# Side-chain swaps in a minibinder against a bacterial sigma factor

Target, a bacterial sigma factor: MDDLNINSFNALHTLYYRKSFLFARSYVHDEQAAEDIAAEALIKLWEKLKSDIINSPQAMLLTILKNKSLDYLRLEQNP

Starting minibinder: MKTVKELAEESLKKFKATPKSDLSKRASIIFDFGEEVYEVGEAKRATLSGEIAELEVEEDLQIYYAGMKEIVKLLN

A model of the two together, with the target as the first chain:
């Protein structure tokens, strides 16, 4: 396991997890779903940051969070 | 220190004033709002008794969720 990747993802998580959770929680009223959405969004953003030049990581994170939250709501209502 | 109600009002005003095409600035407004609300909660936990602090933080979170719901309507 690469300690630098873990430390870098941990830094991203520390900076954005709470914000991501609170945003997801405003769409979905299930705390576990909001936690899962936030975690998945940070993982996806981290992979993008490793593979691409991203002009605005916060804008990308917001887009990922919105898309995942809406996808959850659609699946919940239309299983 | 601003109240969470004041933060919600300011964030909605800034968000409405920001063009929809400027997603970067819209994202920063949303995430700054959440960060500032978190900071208010931490200040209350540092200065009030634990039970009182948690009650006030919960009240502030309800104000935050209501404010975010208004901003989220504008995202769609």
């Amino acid at each position: 396991m690469d300690d630098l990747n873990i430390n870098s993802f941990n830094a991203l998580h520390t900076l954005y997890y709470r914000k991501s959770f609170l945003f997801a929680r405003s769409y979905v009223h299930d705390e576990q779903a909001a936690e899962d959405i936030a975690a998945e969004a940070l993982i996806k953003l981290w992979e993008k940051l490793k593979s691409d030049i991203i002009n605005s990581p916060q804008a990308m994170l917001l887009t990922i969070l919105k898309n995942k939250s809406l996808d959850y709501l659609r699946l919940e209502q239309n299983p | 220190m601003k109240t969470v109600k004041e933060l919600a009002e300011e964030s909605l005003k800034k968000f409405k004033a920001t063009p929809k095409s400027d997603l970067s600035k819209r994202a920063s407004i949303i995430f700054d709002f959440g960060e500032e609300v978190y900071e208010v909660g931490e200040a209350k936990r540092a200065t009030l008794s634990g039970e009182i602090a948690e009650l006030e933080v919960e009240e502030d979170l309800q104000i935050y969720y209501a404010g975010m719901k208004e901003i989220v309507k504008l995202l769609n």

All structures and binding effects below were predicted from computer models, and none was measured.

## Helix 2 and its neighbours

The first mutant carried E35F and V72A, and was predicted to associate with the target far less readily than the starting design. In the binder, E35 on helix 2 had rested against the target's K19, and V72 on helix 3 against the target's Y27. The mutant gave no reliable bound structure. One swap removed an acid beside a lysine and the other shortened a hydrophobic side chain, so either could have been responsible. The starting sequence remained the working design, the one to which the next swap was applied.

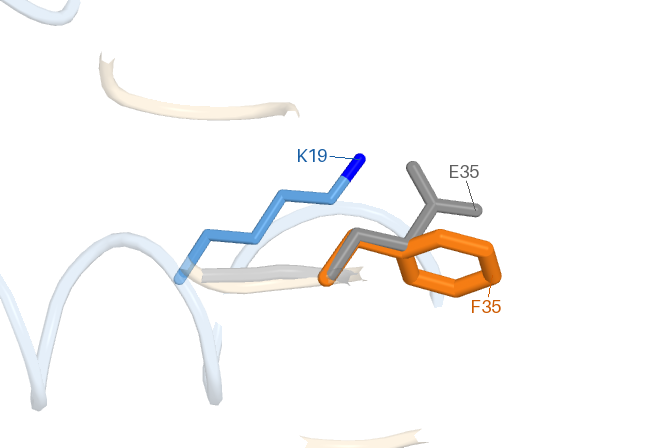
E35F laid onto the earlier design's pose beside the target's K19, with the old side chain in gray, the new one in orange and target residues in blue. Throughout, dashed lines are the polar contacts of just the one model drawn; some don't hold up in repeat predictions, and the text doesn't count them.

The predicted effect of S24E, on helix 2, was to improve binding. The binder's serine had formed a hydrogen bond with the target's S56. The longer glutamate lay along S56, P57 and Q58 and hydrogen-bonded to the backbone of Q58 and A59. Here the target passes from a loop into a helix, and the first turn of a helix has free backbone NH groups that suit a carboxylate. Capping those groups probably accounted for the gain. S24E entered the working design.

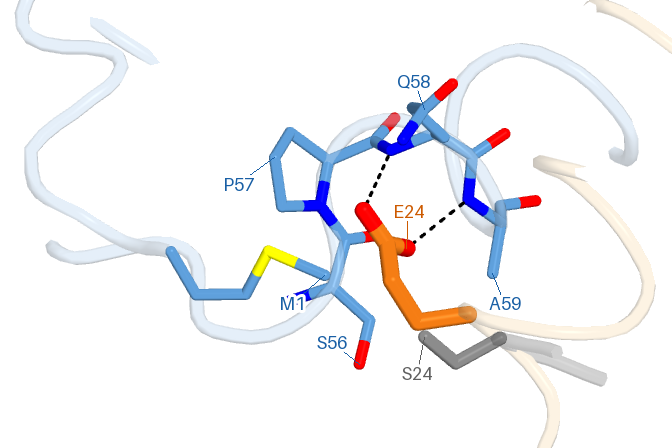
S24E with the target's S56, P57, Q58 and A59.

With L23A and F31W together, the modelled complex appeared less stable than that of the working design. Binder position 23 only grazed the target's A59, as either leucine or alanine. F31 had been nestled among the target's K19, Q58, L61, L62 and L65. Tryptophan kept those partners, reached S20 and hydrogen-bonded to the backbone of Q58. Meanwhile, the binder's E24 lost its own bond to that backbone and its packing against S56 and P57. The larger ring may have gained its contacts at the expense of E24, although L23A could also have contributed. Neither swap was kept.

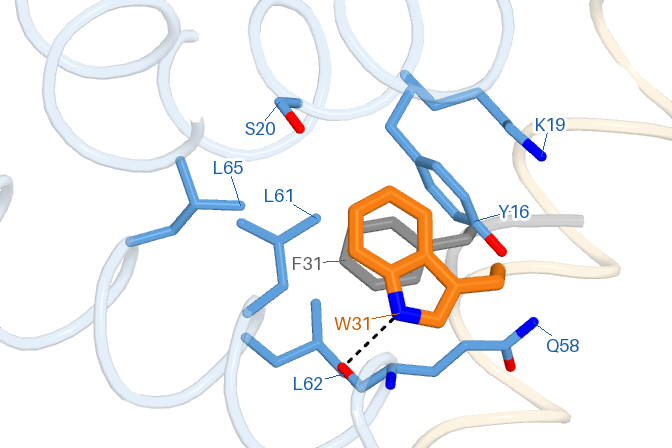
F31W among the target's K19, S20, Q58, L61, L62 and L65.

The F33L mutant showed essentially unchanged predicted binding. Although position 33 lay on helix 2, neither phenylalanine nor leucine made lasting contact with the target. Exchanging one hydrophobic side chain for another away from the interface apparently mattered little, and the working design kept F33.

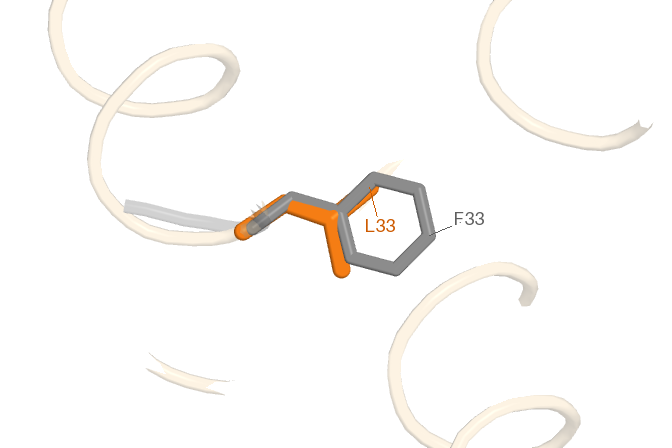
F33L, with no target residue close enough to be drawn.

The binder carrying E24P was predicted to fall far short of the working design in binding the target. Glutamate had lain against the target's S56, P57 and Q58 and bonded to the backbone of Q58 and A59, whereas the proline mutant could not be placed with confidence. Unlike serine or glutamate, proline has no side-chain group for hydrogen bonding, and it restricts the backbone. Either property might explain the loss. E24 stayed.

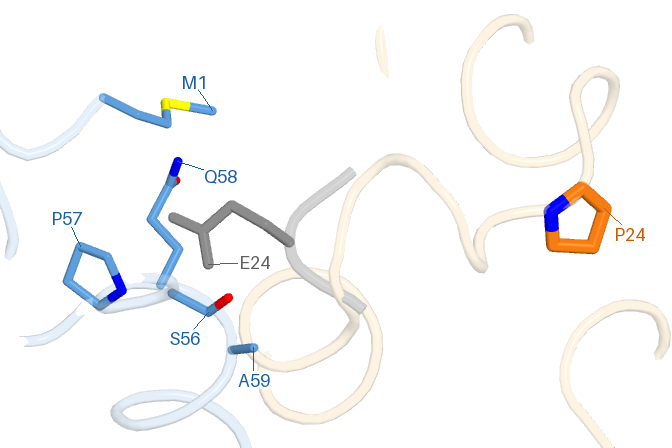
E24P laid onto the earlier design's pose, near the target's S56, P57, Q58 and A59.

## The hydrophobic contacts and the edge at target R18

With I30K and Y38G, computed binding came out far weaker than for the working design. On helix 2, I30 had packed against the target's F23 and L62, and Y38 against its R18. No dependable complex emerged for the mutant. Lysine brought a charge to a hydrophobic patch, while glycine removed an aromatic ring and probably loosened the helix. The two effects could not be separated, and both swaps were dropped.

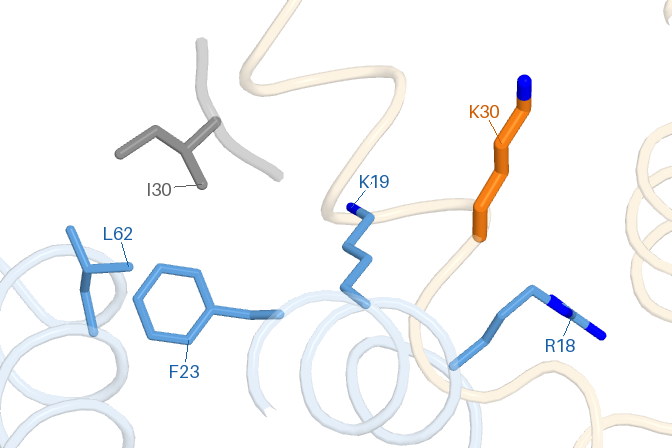
I30K laid onto the earlier design's pose, with the target's R18, K19, F23 and L62.

The mutant combining A27L and Y65D was expected to associate far less readily than the working design. The binder's small A27, on helix 2, had fitted against the target's Q58, A59 and L62. Its Y65, on helix 3, had lain on the target's R25 and S26. The mutant's binding position was uncertain. Leucine may have been too large for the space, or aspartate too short and polar to replace a ring, even with an arginine nearby. The working design was unchanged.

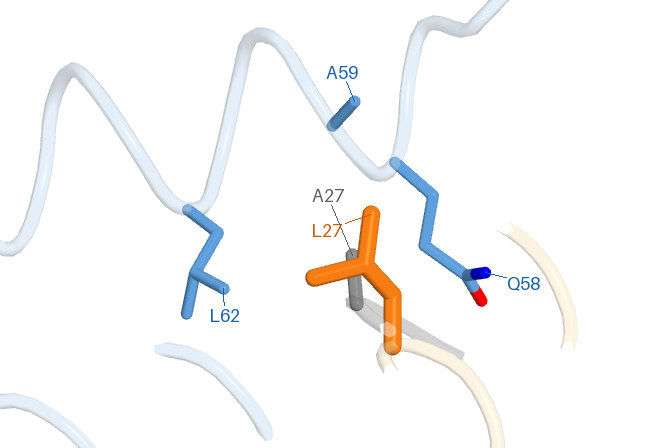
A27L with the target's Q58, A59 and L62.

What Y38K did to predicted binding was reduce it sharply. Lysine still lay against the target's R18, as tyrosine had, but now two positive charges were close together. Farther away, the binder's E24 gained a hydrogen bond to the target's S56 while losing contact with P57 and its bond to the backbone of A59. Because this swap was made alone, the loss belonged to position 38, and repulsion from R18 was the likeliest cause. Y38 was retained.

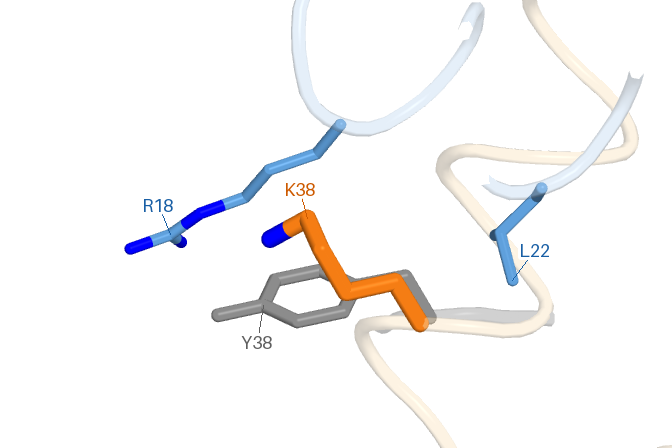
Y38K beside the target's R18 and L22.

Carrying L23K and G34E, the complex appeared far less stable in the model. Lysine at binder position 23 brushed the target's A59 much as leucine had. G34, on helix 2, had scarcely touched the target's L22, whereas glutamate packed against K19 and L22 and formed a salt bridge with R18. However, the binder's E24 lost its contact with the target's P57 and its bonds to the backbone of Q58 and A59. A side chain at position 34 may have wedged the partners apart, though a role for L23K could not be excluded. Despite the new salt bridge, the pair was discarded.

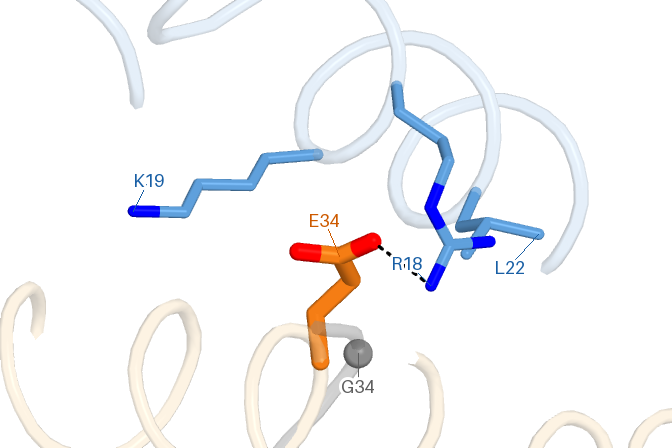
G34E with the target's R18, K19 and L22.

The M68K mutant showed much poorer predicted binding. Methionine, on the binder's helix 3, had packed against the target's F23 and S26, and with lysine there was no convincing bound arrangement. The two side chains are similarly long and flexible, but lysine ends in a charge that is costly to remove from water. The surface around F23 therefore seemed to need an uncharged, hydrophobic partner. M68 stayed.

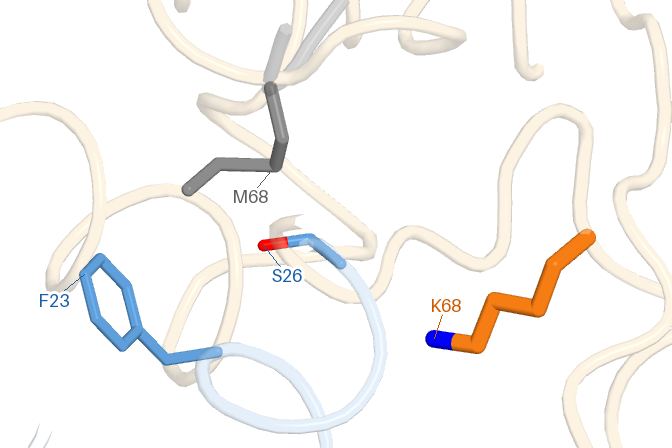
M68K laid onto the earlier design's pose, beside the target's F23 and S26.

The binder with L23G was predicted to underperform the working design by a wide margin. Leucine had made only glancing contact with the target's A59, yet the glycine mutant had no well-defined place on the target. So small a contact did not explain the result. Glycine makes a backbone more flexible, and it may have unsettled the part of helix 2 that presents E24. The swap was not kept.

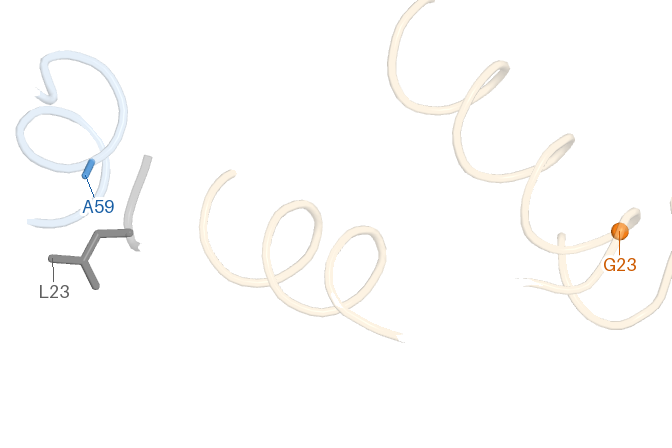
L23G laid onto the earlier design's pose, near the target's A59.

With I30E and Y38F, predicted binding came out far weaker. The binder's I30 had covered the target's F23 and L62 and its Y38 had leaned on R18, but no trustworthy complex was obtained after the swaps. Y38F removed only a hydroxyl group, while I30E put a charge against hydrophobic residues, as I30K had. That made position 30 the more likely culprit, although neither charged residue was tried alone. Both swaps were set aside.

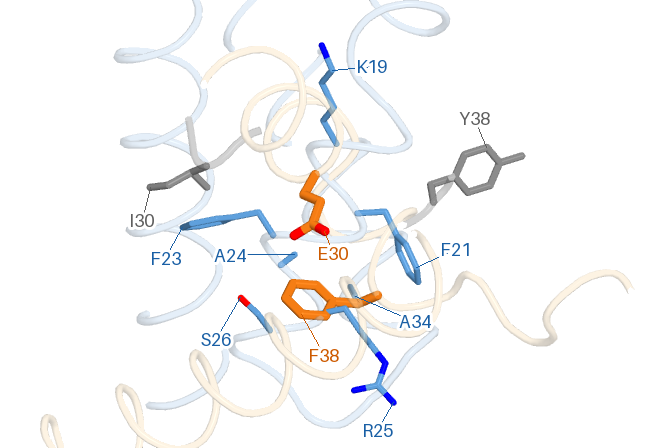
Y38F and I30E laid onto the earlier design's pose, with target residues including K19, F21, F23, R25 and S26.

## Helix 3 and the flanking positions

The mutant with E35Y and Y65Q was predicted to associate far less readily than the working design. In that design, the binder's E35 formed a salt bridge with the target's R18 and packed against K19, while its Y65 lay on R25 and S26. The mutant could not be positioned reliably. It repeated two earlier kinds of change, an aromatic ring in place of the acid at 35 and a smaller polar residue in place of the ring at 65. Either might have been costly, and neither was carried forward.

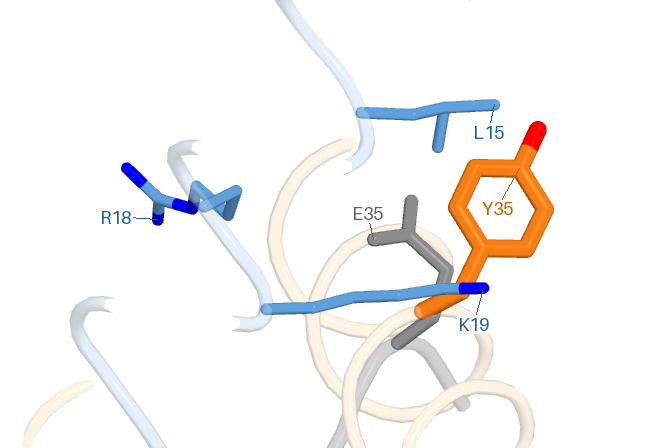
E35Y with the target's L15, R18 and K19.

The computed effect of Y65F and V72R, both on helix 3, was to improve binding. Phenylalanine preserved the packing against the target's R25 and S26 and also reached H29, suggesting that the tyrosine hydroxyl was dispensable. Arginine packed against the target's Y27, as valine had, and added hydrogen bonds to the side chain and backbone of S26. Its long stem and polar tip seemed suited to doing both jobs. Elsewhere, the binder's E24 gained a bond to the target's S56 but lost its packing on P57 and Q58 and its bond to the Q58 backbone. The credit could not be divided, and both swaps joined the working design.

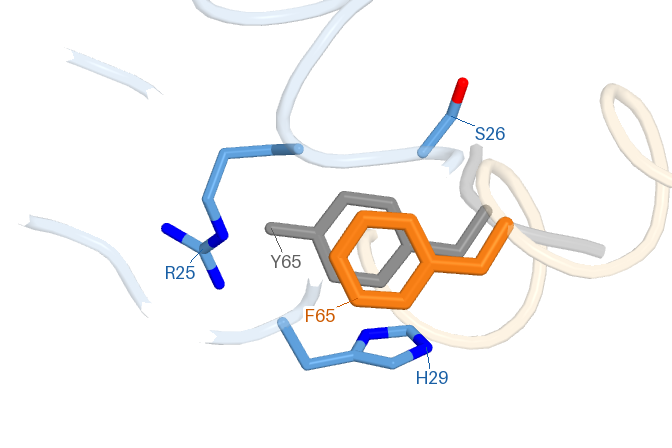
Y65F with the target's R25, S26 and H29.

With L23T, the modelled complex appeared about as stable as that of the working design. Threonine, like leucine, just brushed the target's A59, and the binder's E35 picked up a contact with the target's K19. Position 23 evidently did not need a large hydrophobic side chain, which fitted the idea that glycine had acted through the backbone. With nothing clearly gained, L23 was retained.

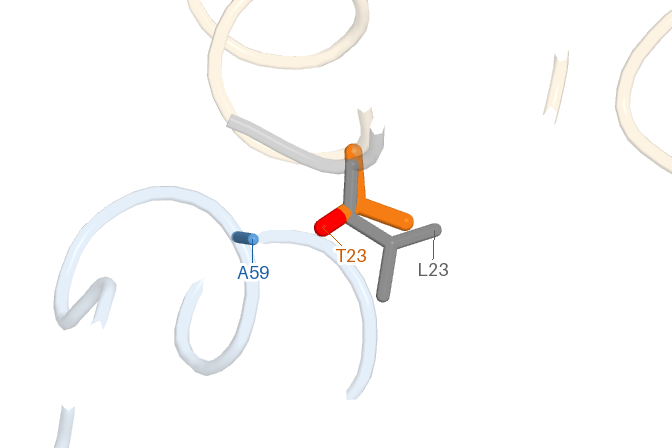
L23T near the target's A59.

The mutant carrying E36K and E70P showed far better predicted binding. Neither position, 36 on helix 2 or 70 on helix 3, made steady contact with the target before or after. The differences lay elsewhere. The binder's E24 recovered its packing against the target's Q58 and its bonds to the backbone of Q58 and A59, while giving up the bond to S56. The binder's R72 lost its bond to the S26 side chain. These shifts did not readily explain so large a gain, especially since proline usually disrupts a helix. An indirect change in the binder's shape or charge was possible, but neither swap was tested alone. Both entered the working design.

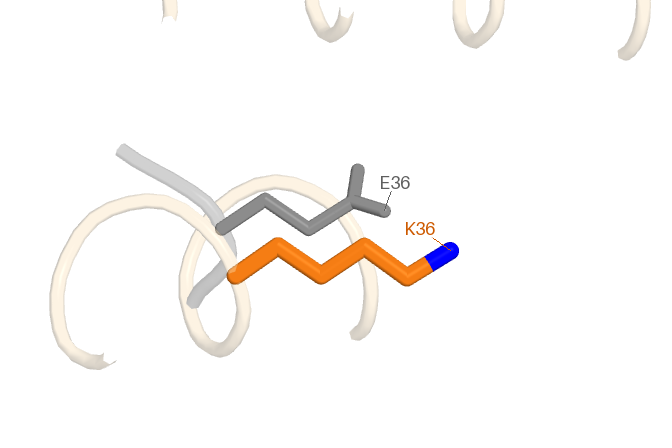
E36K, with no target residue close enough to be drawn.

The binder carrying G34V was predicted to bind far less well than the working design. Where glycine had hardly met the target's L22, valine pressed against L22 and F23. The binder shifted on the target, and its L75 lost contact with the target's L62. As with G34E, new local contacts came with losses farther away, suggesting that the close approach of helix 2 left little room for a side chain here. G34 stayed.

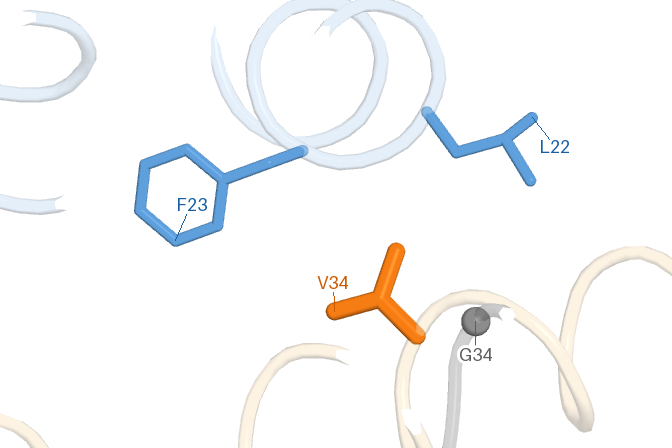
G34V with the target's L22 and F23.

## The resulting interface

The best design carried S24E, E36K, Y65F, E70P and V72R. It was predicted to bind far better than the starting minibinder, and its interface was modelled with confidence.

Its sequence was: MKTVKELAEESLKKFKATPKSDLEKRASIIFDFGEKVYEVGEAKRATLSGEIAELEVEEDLQIYFAGMKPIRKLLN

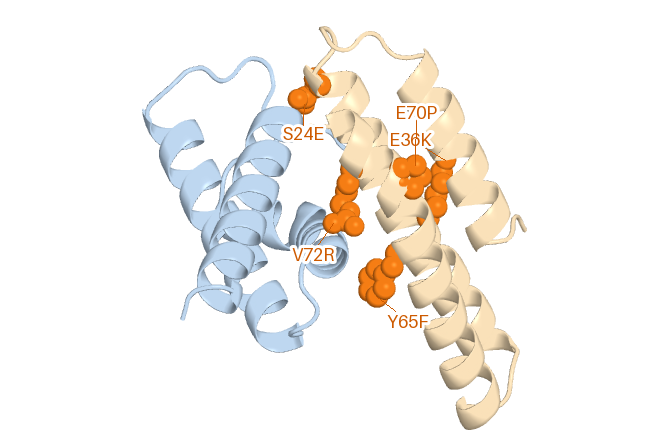
The whole final complex, with the target in pale blue, the binder in pale orange and the side chains that differ from the start as orange spheres.

The predictions favored a hydrophobic centre with polar contacts around it. The binder's I30, F31, M68 and L75 covered the target's F23, L61, L62 and L65, while its V37, Y38 and Y64 met the target's L22. Methionine was strongly preferred to lysine at 68. Paired swaps gave weaker support for a nonpolar residue at 30, phenylalanine over tryptophan at 31 and a small residue at 27. Position 34 fared best as glycine.

At one edge, the models favored glutamate at binder position 24, bonding to the target's backbone at Q58 and A59. At another, the target's R18 was met by tyrosine at 38 and by salt bridges from the binder's E35 and E42. On helix 3, the favored combination was an aromatic ring at 65, against the target's R25 and S26, and arginine at 72, against S26 and Y27. K36 and P70 helped as a pair in this scaffold, but offered no general rule.

The changes to avoid, according to these predictions, were charge in the hydrophobic centre, a positive residue at 38 beside the target's R18, added bulk at 34, glycine at 23 and proline at 24. A new contact counted for little when the rest of the interface had to give way to make it.